# Designing a minibinder against a Rho-binding antiterminator

A tyrosine, the only aromatic residue in the site, sat on a helix beside acidic side chains and a pair of leucines. That helix, with neighbouring strands and loops, formed the surface offered by the target, a Rho-binding antiterminator from a Saprospiraceae bacterium. No binding was measured here: every structure was computed, and every outcome was inferred from those structures.

Target sequence: MPDRTPYRPISCSFYDELELAALQQRLCLVHFRDEEGGELRVQSRIRQLLTRDGEEFLQLDTGEWVRLDRLIAIDDKRLEHYC

Starting 94-residue minibinder: HRRRRLRRQFRRDAAEAREALEAAIASGNPSREEILEVARNFRNALRSMLELGEGLNISDEAVKQIFRLIRNLQSPEAQRALRELLDVLERMAQ

Folding the sequences together gives this model.
Amino acid sequence: MPDRTPYRPISCSFYDELELAALQQRLCLVHFRDEEGGELRVQSRIRQLLTRDGEEFLQLDTGEWVRLDRLIAIDDKRLEHYC
Amino acid sequence: HRRRRLRRQFRRDAAEAREALEAAIASGNPSREEILEVARNFRNALRSMLELGEGLNISDEAVKQIFRLIRNLQSPEAQRALRELLDVLERMAQ
Repeated sequence: MPDRTPYRPISCSFYDELELAALQQRLCLVHFRDEEGGELRVQSRIRQLLTRDGEEFLQLDTGEWVRLDRLIAIDDKRLEHYC
Repeated sequence: HRRRRLRRQFRRDAAEAREALEAAIASGNPSREEILEVARNFRNALRSMLELGEGLNISDEAVKQIFRLIRNLQSPEAQRALRELLDVLERMAQ
């Protein structure tokens, strides 16, 4: 079994919301799970969206990268509500 | 001066977006990675156009429609629309 959780691409329509927020440089409440399973809520812009080795990431203002399938929500837009 | 620098930056970003677009179209069946590379380059070009034309408004729906077209890049209509978008942006930056 792999040592880490396999990446599952998020809904394209949720990705659209991330693209919009990144383009606008909008301050968002980014709600996500860290690698230990703890939930974090961070006010941040989406500085960058990047694909690496088939996995997709966003970069927070701190420079920290979050793999997109760890996202729970940005502002009031929840990943689980997007197909 | 600053506006001239921003215009040069936009021209570079637009050229890179066009290159990524044409490479993905030429592949015939672009992978998700290739599609997202096109999206990244279009995001860069759109951002530099917004900086160049301070106060230029592109609606949220127009932005989402652009990225939806990129995800449907196998469609000839999407290909034409994205090429036309770059042509329009380049003319606006002249």

The binder approached with its second and third helices. Each variant added two edits to the best design so far, and they were carried forward only if the prediction improved.

## 1. Leu36→Ala and Phe67→Lys

What Leu36→Ala with Phe67→Lys did to predicted binding, relative to the starting design, was reduce it sharply. On helix 2, Leu36 had rested against the target's Tyr15 and Glu56, while Phe67 on helix 3 had covered the target's Glu19. No reliable complex emerged. Alanine may have left a gap, and lysine, despite its complementary charge, may have packed poorly.

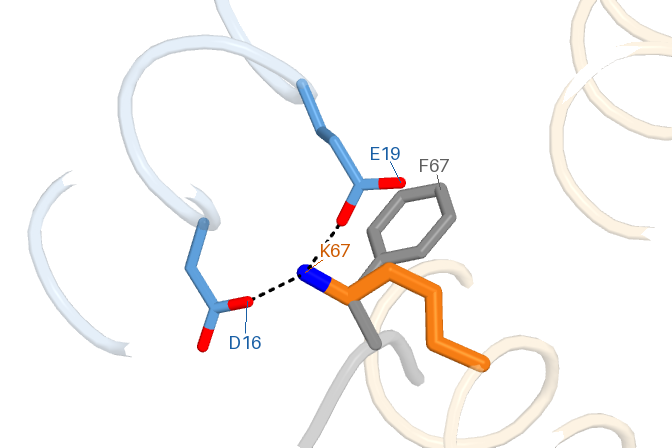
Phe67→Lys near the target's Asp16 and Glu19, with the old side chain gray, the new one orange and target residues blue. These views use one predicted model apiece and draw its polar contacts as dashes; some don't hold up in repeat predictions, and the text doesn't count them.

## 2. Arg32→Lys and Arg71→His

Arg32→Lys with Arg71→His, compared with the starting design, was predicted to reduce affinity greatly. Arg32 had lain against the target's Pro9 and formed a salt bridge with its Glu56. Arg71 had bridged to the target's Asp16 and hydrogen-bonded to its Cys12 backbone. The variant's placement was uncertain, perhaps because neither replacement matches arginine's reach and multiple hydrogen-bond donors.

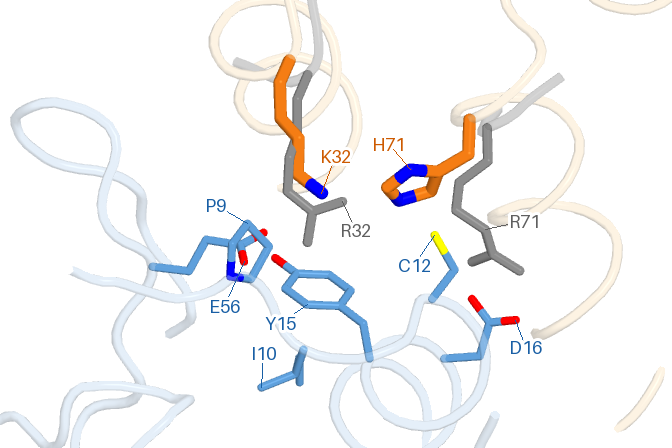
Arg32→Lys and Arg71→His with the target's Pro9, Cys12, Asp16 and Glu56.

## 3. Asp60→Val and Phe67→Glu

Against the starting design, Asp60→Val with Phe67→Glu was predicted to leave a far poorer binder. Asp60, on helix 3, had touched the target's Leu20 and hydrogen-bonded to its Gln24, a bond valine's side chain cannot make. Glutamate at 67 would have faced the target's Glu19, like charge against like. Either could explain why no convincing arrangement appeared.

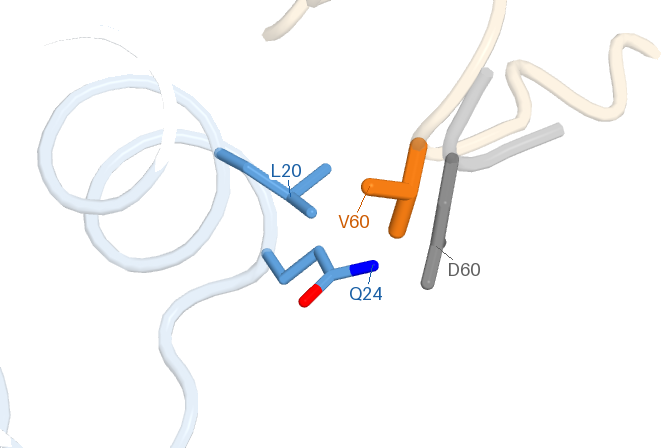
Asp60→Val, overlaid on the earlier pose, beside the target's Leu20 and Gln24.

## 4. Arg32→His and Arg47→Ile

When introduced into the starting design, Arg32→His and Arg47→Ile severely impaired predicted binding and left the docking unresolved. Histidine, short and mostly neutral, was probably a weak partner for the target's Glu56. Farther along helix 2, Arg47 had hydrogen-bonded to the backbone of the target's Ala22, and isoleucine's side chain offered no donor.

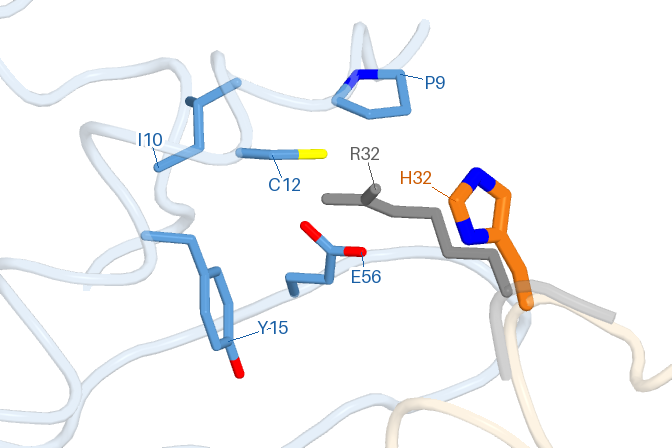
Arg32→His, overlaid on the earlier pose, near the target's Pro9 and Glu56.

## 5. Leu50→Glu and Asp60→Glu

With Leu50→Glu and Asp60→Glu, modelled affinity seemed much lower than that of the starting design, and no dependable fit was found. The binder's Leu50 had leaned on the target's Leu23, so glutamate would have put charge beside a hydrophobic surface. At 60 the charge stayed, but an extra methylene may have misaligned the hydrogen bond to the target's Gln24.

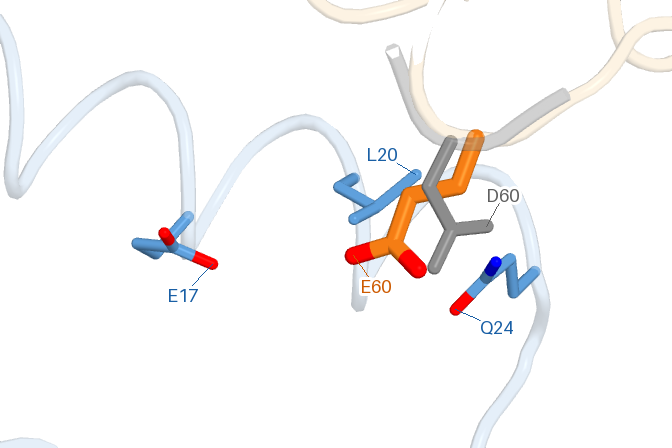
Asp60→Glu, overlaid on the earlier pose, with the target's Glu17, Leu20 and Gln24.

## 6. Leu46→Asn and Arg47→Gln

What Leu46→Asn with Arg47→Gln did to computed binding, relative to the starting design, was weaken it drastically. Leu46 had also met the target's Leu23, a nonpolar partner ill suited to asparagine. Glutamine can donate hydrogen bonds, but may have fallen short of the target's Ala22 backbone, which Arg47 had reached. Without a trustworthy structure, both explanations remained guesses.

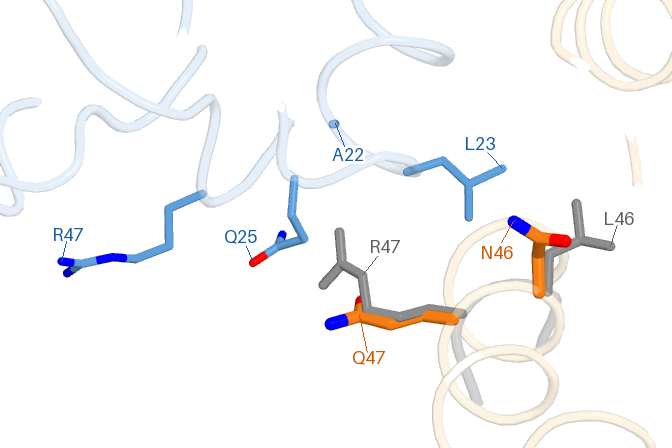
Leu46→Asn and Arg47→Gln, overlaid on the earlier pose, near the target's Ala22, Leu23 and Gln25.

## 7. Ala39→Pro and Arg68→Glu

Ala39→Pro with Arg68→Glu, compared with the starting design, was predicted to cut affinity steeply. Ala39 and Arg68 had only grazed the target's Glu19 and Asp16, respectively, so lost contacts hardly explained the failure to dock clearly. More plausibly, proline distorted helix 2, or the new negative charge was repelled by the target's acidic helix.

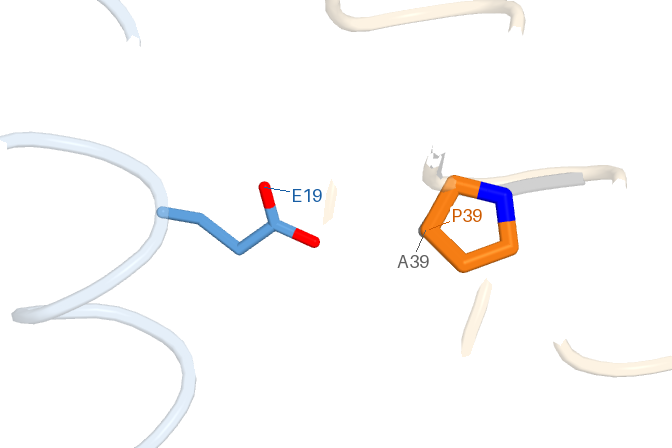
Ala39→Pro, overlaid on the earlier pose, opposite the target's Glu19.

## 8. Leu50→Ala and Phe67→Leu

Against the starting design, Leu50→Ala with Phe67→Leu was predicted to make a far better binder. Phe67 had packed against the target's Glu19, whereas Leu67 lay against both Asp16 and Glu19. Even acidic side chains have nonpolar stems, and leucine may have fitted these more snugly than a flat ring.

Ala50 gave up the contact with the target's Leu23, and the binder's Arg43 stopped packing against the target's Leu49. The gain therefore came despite lost contacts, and neither edit could be credited alone. Both were carried forward.

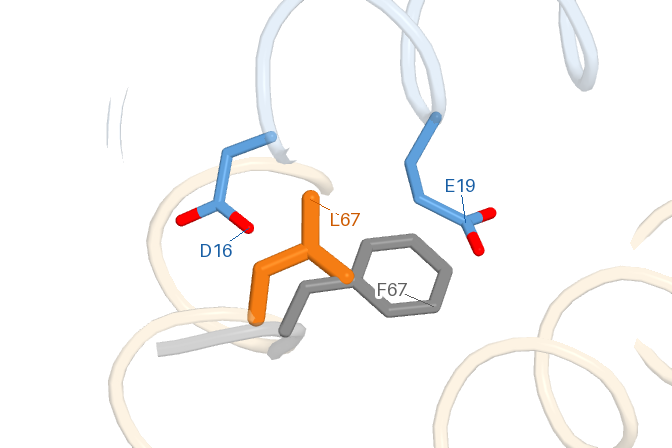
Phe67→Leu against the target's Asp16 and Glu19.

## 9. Glu33→Asp and Lys64→Met

When introduced into the best design so far, now variant 8, Glu33→Asp and Lys64→Met badly impaired predicted binding. Glu33, on helix 2, had rested on Thr51 in a target strand, and aspartate may have been too short to do so. Methionine resembles lysine in length but could not keep Lys64's salt bridge to the target's Glu17. No secure binding mode remained.

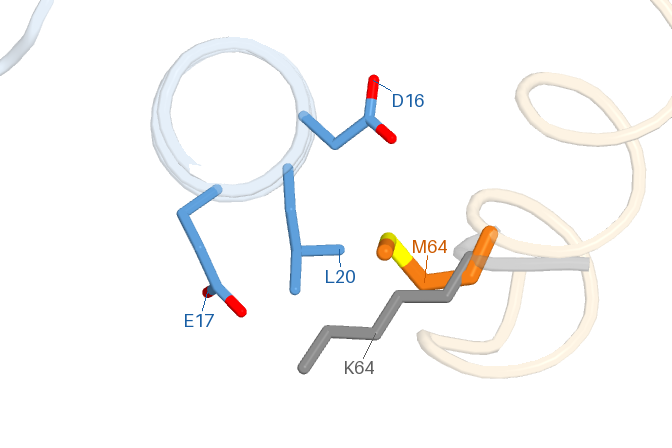
Lys64→Met beside the target's Asp16, Glu17 and Leu20.

## 10. Leu36→Asn and Asn44→Ile

With Leu36→Asn and Asn44→Ile, modelled affinity seemed higher than that of the best design so far. Leu36 had simply packed against the target's Tyr15 and Glu56. Asn36 kept the tyrosine contact and hydrogen-bonded to the target's Thr51 and Glu56, suggesting that an amide suited this partly polar spot.

Position 44 had no consistent target contact before or after, though an indirect contribution could not be excluded. The binder's Arg43 also lost a hydrogen bond that it had made to the target's Gln48 in variant 8. Both edits were kept.

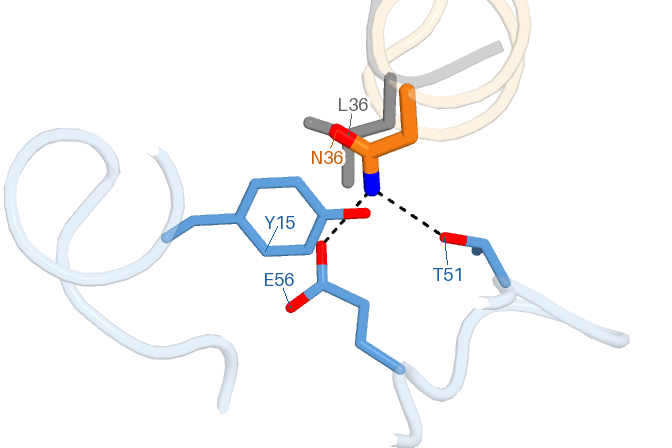
Leu36→Asn among the target's Tyr15, Thr51 and Glu56.

## 11. Leu67→Met and Arg71→Ile

What Leu67→Met with Arg71→Ile did to predicted binding, relative to the best design so far, now variant 10, was reduce it heavily. Methionine preserved the nonpolar character that Leu67 had presented to the target's Asp16 and Glu19. Isoleucine could not reproduce Arg71's salt bridge to that same Asp16, making it the likelier cause of the unsettled complex.

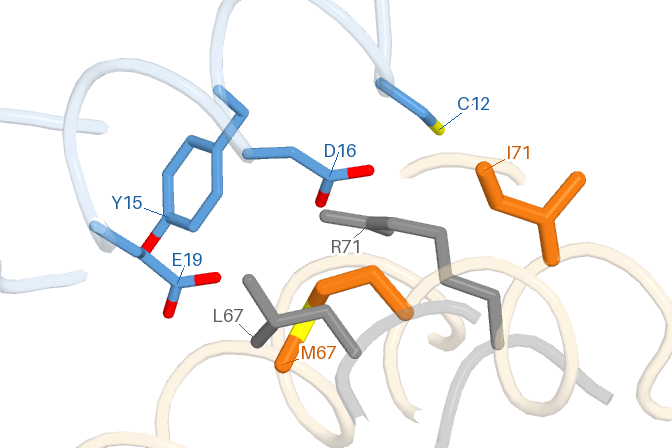
Leu67→Met and Arg71→Ile with the target's Cys12, Asp16 and Glu19.

## 12. Glu33→Asp and Val63→Gln

Glu33→Asp with Val63→Gln, compared with the best design so far, was predicted to lower affinity substantially, and no credible pose formed. Val63, on helix 3, had nestled against the target's Leu20 and Leu23, where a longer, polar glutamine probably fitted badly. Shortening Glu33 may also have cost its contact with the target's Thr51.

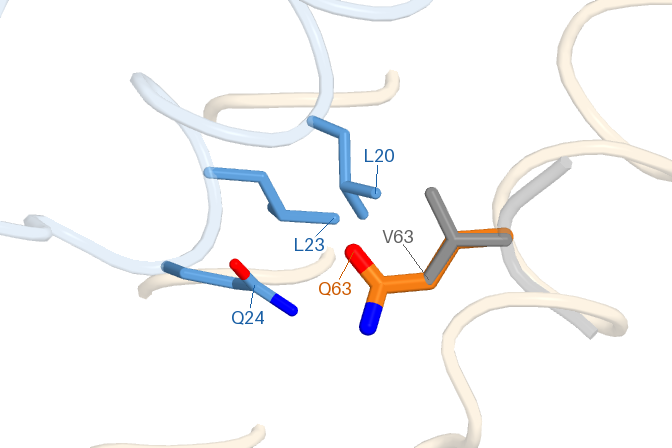
Val63→Gln near the target's Leu20, Leu23 and Gln24.

## 13. Glu33→Asp and Arg40→Met

Against the best design so far, Glu33→Asp with Arg40→Met was predicted to leave a much poorer binder, without a well-defined interface. Arg40 had merely brushed the target's Glu19, Leu49 and Leu50, although its charge may have helped from a distance. Aspartate at 33 had now accompanied large losses with three different partners, which cast suspicion on it without isolating it.

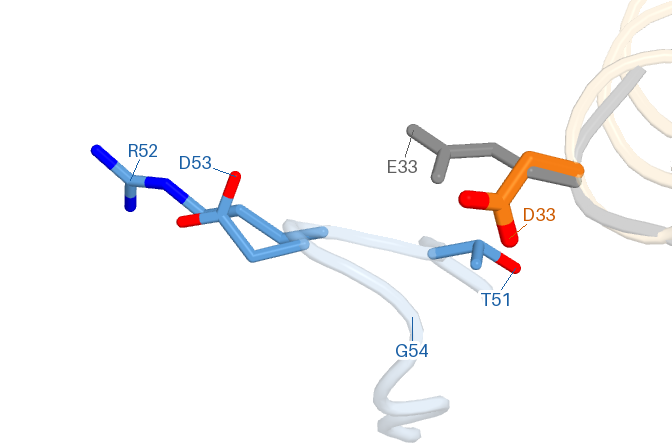
Glu33→Asp, overlaid on the earlier pose, beside the target's Thr51 and Gly54.

## 14. Asn36→Glu and Ala39→Tyr

When introduced into the best design so far, Asn36→Glu and Ala39→Tyr greatly impaired predicted binding, leaving the binder's position in doubt. Asn36 had hydrogen-bonded to the target's Thr51 and Glu56, and glutamate would have brought a repelling charge toward the latter. Ala39 had only skimmed the target's Glu19, but a bulky ring there may have crowded the target's helix.

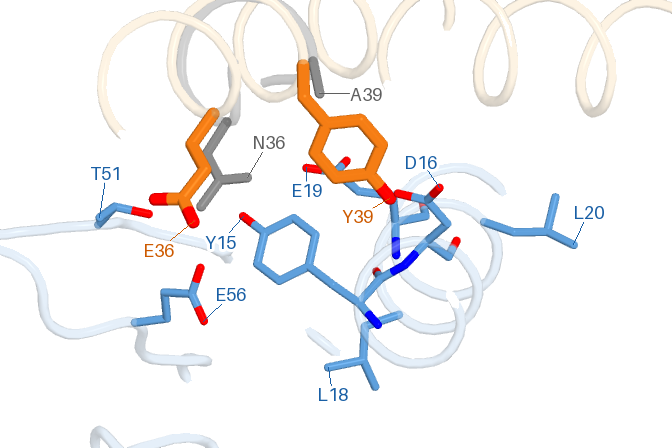
Asn36→Glu and Ala39→Tyr, overlaid on the earlier pose, with the target's Tyr15, Glu19, Thr51 and Glu56.

## 15. Arg43→Leu and Arg71→Gln

With Arg43→Leu and Arg71→Gln, modelled affinity seemed far below that of the best design so far. Arg43, on helix 2, had done two jobs, lying along the target's Glu19, Ala22 and Leu23 while pairing its charge with Glu19. Arg71 had paired with the target's Asp16. Removing both salt bridges plausibly explained why no reliable complex was obtained.

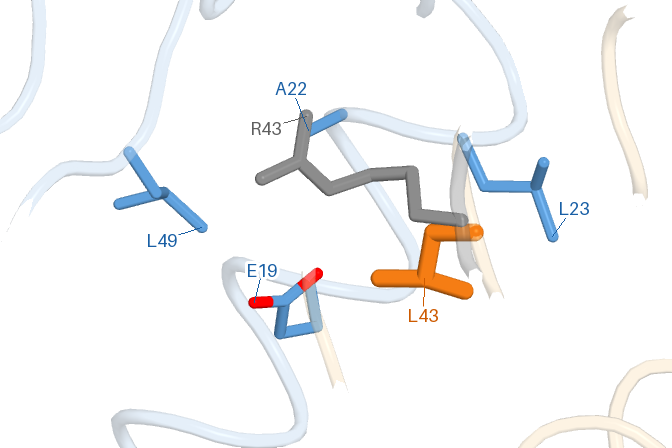
Arg43→Leu, overlaid on the earlier pose, near the target's Glu19, Ala22 and Leu23.

## 16. Leu67→Phe and Arg71→Asn

What Leu67→Phe with Arg71→Asn did to computed binding, relative to the best design so far, was diminish it sharply. The original ring returned opposite the target's Asp16 and Glu19, while short, neutral asparagine could not replace Arg71's salt bridge. The docking became uncertain, but with Arg71 also gone, this was no clean comparison of phenylalanine and leucine.

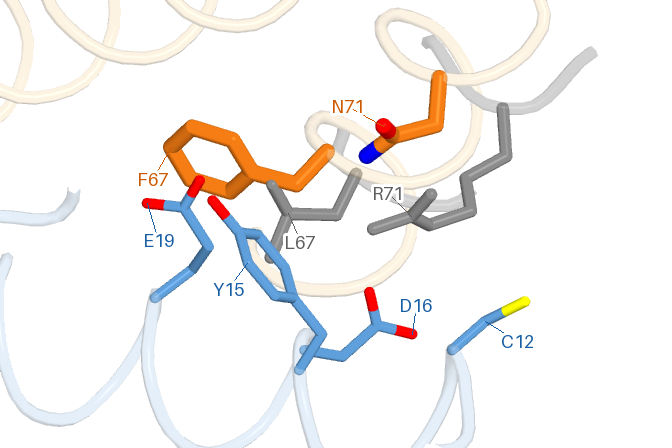
Leu67→Phe and Arg71→Asn with the target's Cys12, Asp16 and Glu19.

## 17. Arg32→His and Arg40→Gln

Arg32→His with Arg40→Gln, compared with the best design so far, was predicted to reduce affinity severely. By now Arg32 packed against the target's Pro9 and Glu56, bridged to that glutamate and hydrogen-bonded to the target's Ile10 backbone. Histidine probably could not span this network, while glutamine removed a peripheral charge at 40. No convincing pose resulted.

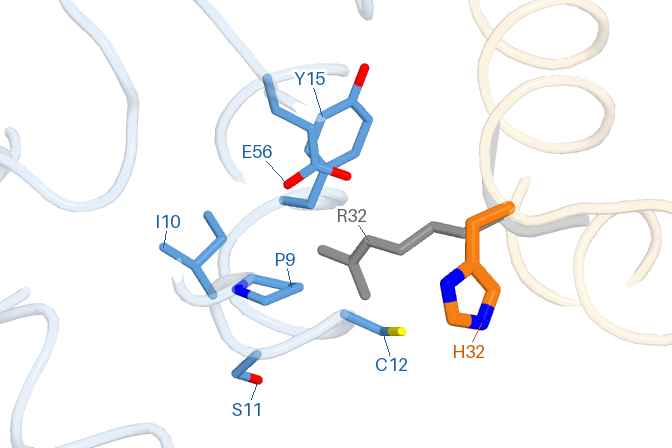
Arg32→His, overlaid on the earlier pose, among the target's Pro9, Ile10 and Glu56.

## 18. Arg40→Ala and Arg47→Asp

Against the best design so far, Arg40→Ala with Arg47→Asp was predicted to give a far weaker binder, with no clear placement. In variant 10, Arg47 hydrogen-bonded to the target's Leu23 backbone and leaned on its Gln25. Aspartate lacks both the reach and the donors, and with the lightly touching Arg40 also removed, the binder was probably less attracted to this acidic site.

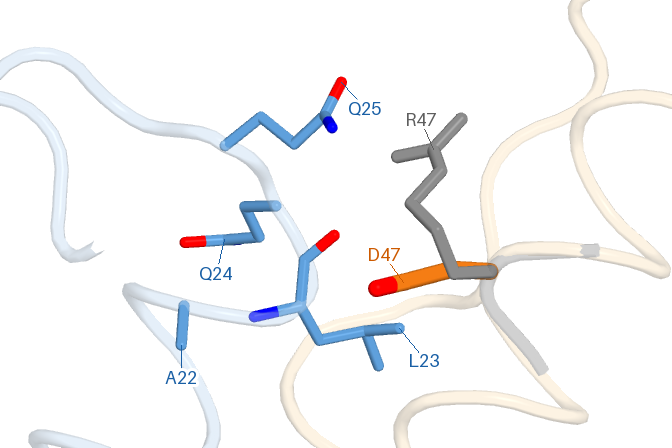
Arg47→Asp, overlaid on the earlier pose, beside the target's Leu23 and Gln25.

## 19. Ala39→Lys and Gln74→Lys

When introduced into the best design so far, Ala39→Lys and Gln74→Lys improved predicted binding. Where Ala39 had scarcely reached the target's Glu19, Lys39 lay against the target's Tyr15 and formed a salt bridge with its Asp16. A flexible, positive chain apparently suited a position where proline and tyrosine had accompanied losses. Position 74, in a binder loop, made no lasting target contact with either residue, though its added charge may have contributed. Both edits were kept.

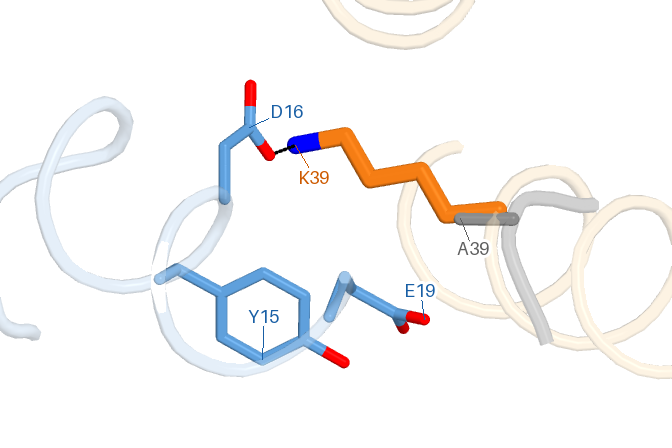
Ala39→Lys with the target's Tyr15, Asp16 and Glu19.

## The resulting design

Variant 19 was the best overall, combining Leu36→Asn, Ala39→Lys, Asn44→Ile, Leu50→Ala, Phe67→Leu and Gln74→Lys. It was predicted to bind far better than the starting design, through a confidently modelled interface.

Final sequence: HRRRRLRRQFRRDAAEAREALEAAIASGNPSREEINEVKRNFRIALRSMAELGEGLNISDEAVKQILRLIRNLKSPEAQRALRELLDVLERMAQ

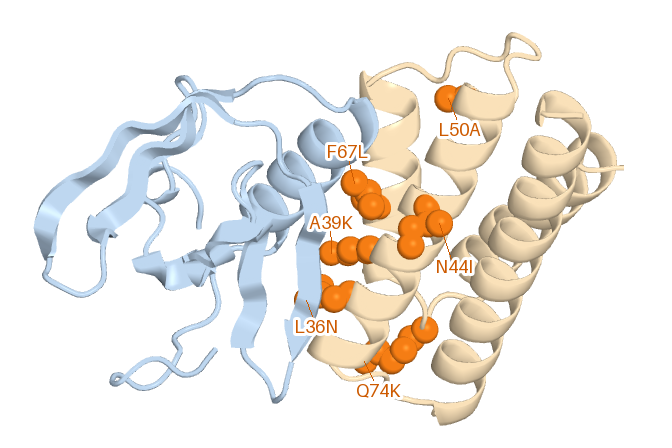
The whole final complex, with the target pale blue, the binder pale orange and side chains that differ from the start as orange spheres.

## What this target wants from a binder

The predictions favored long, positive side chains facing the target's acids: binder Arg32 at Glu56, Lys39 and Arg71 at Asp16, Arg43 at Glu19, and Lys64 at Glu17. Arginines at binder positions 32, 47 and 71 also reached the target's backbone.

They favored aliphatic packing too, with binder Leu46 and Val63 on the target's Leu23, Val63 also on its Leu20, and binder Leu67 across its Asp16 and Glu19. Polar residues completed the fit: binder Asn36 between the target's Tyr15, Thr51 and Glu56, binder Glu33 at its Thr51 and Gly54 backbone, and binder Asp60 at its Gln24. A large side chain at binder position 50 appeared dispensable.

The predictions disfavored replacing the interface arginines, adding acids opposite the target's own, making binder positions 46 or 63 polar, changing Glu33 or Asp60, and putting proline or tyrosine at 39. Because every edit came with a partner, these preferences remained inferences about individual residues.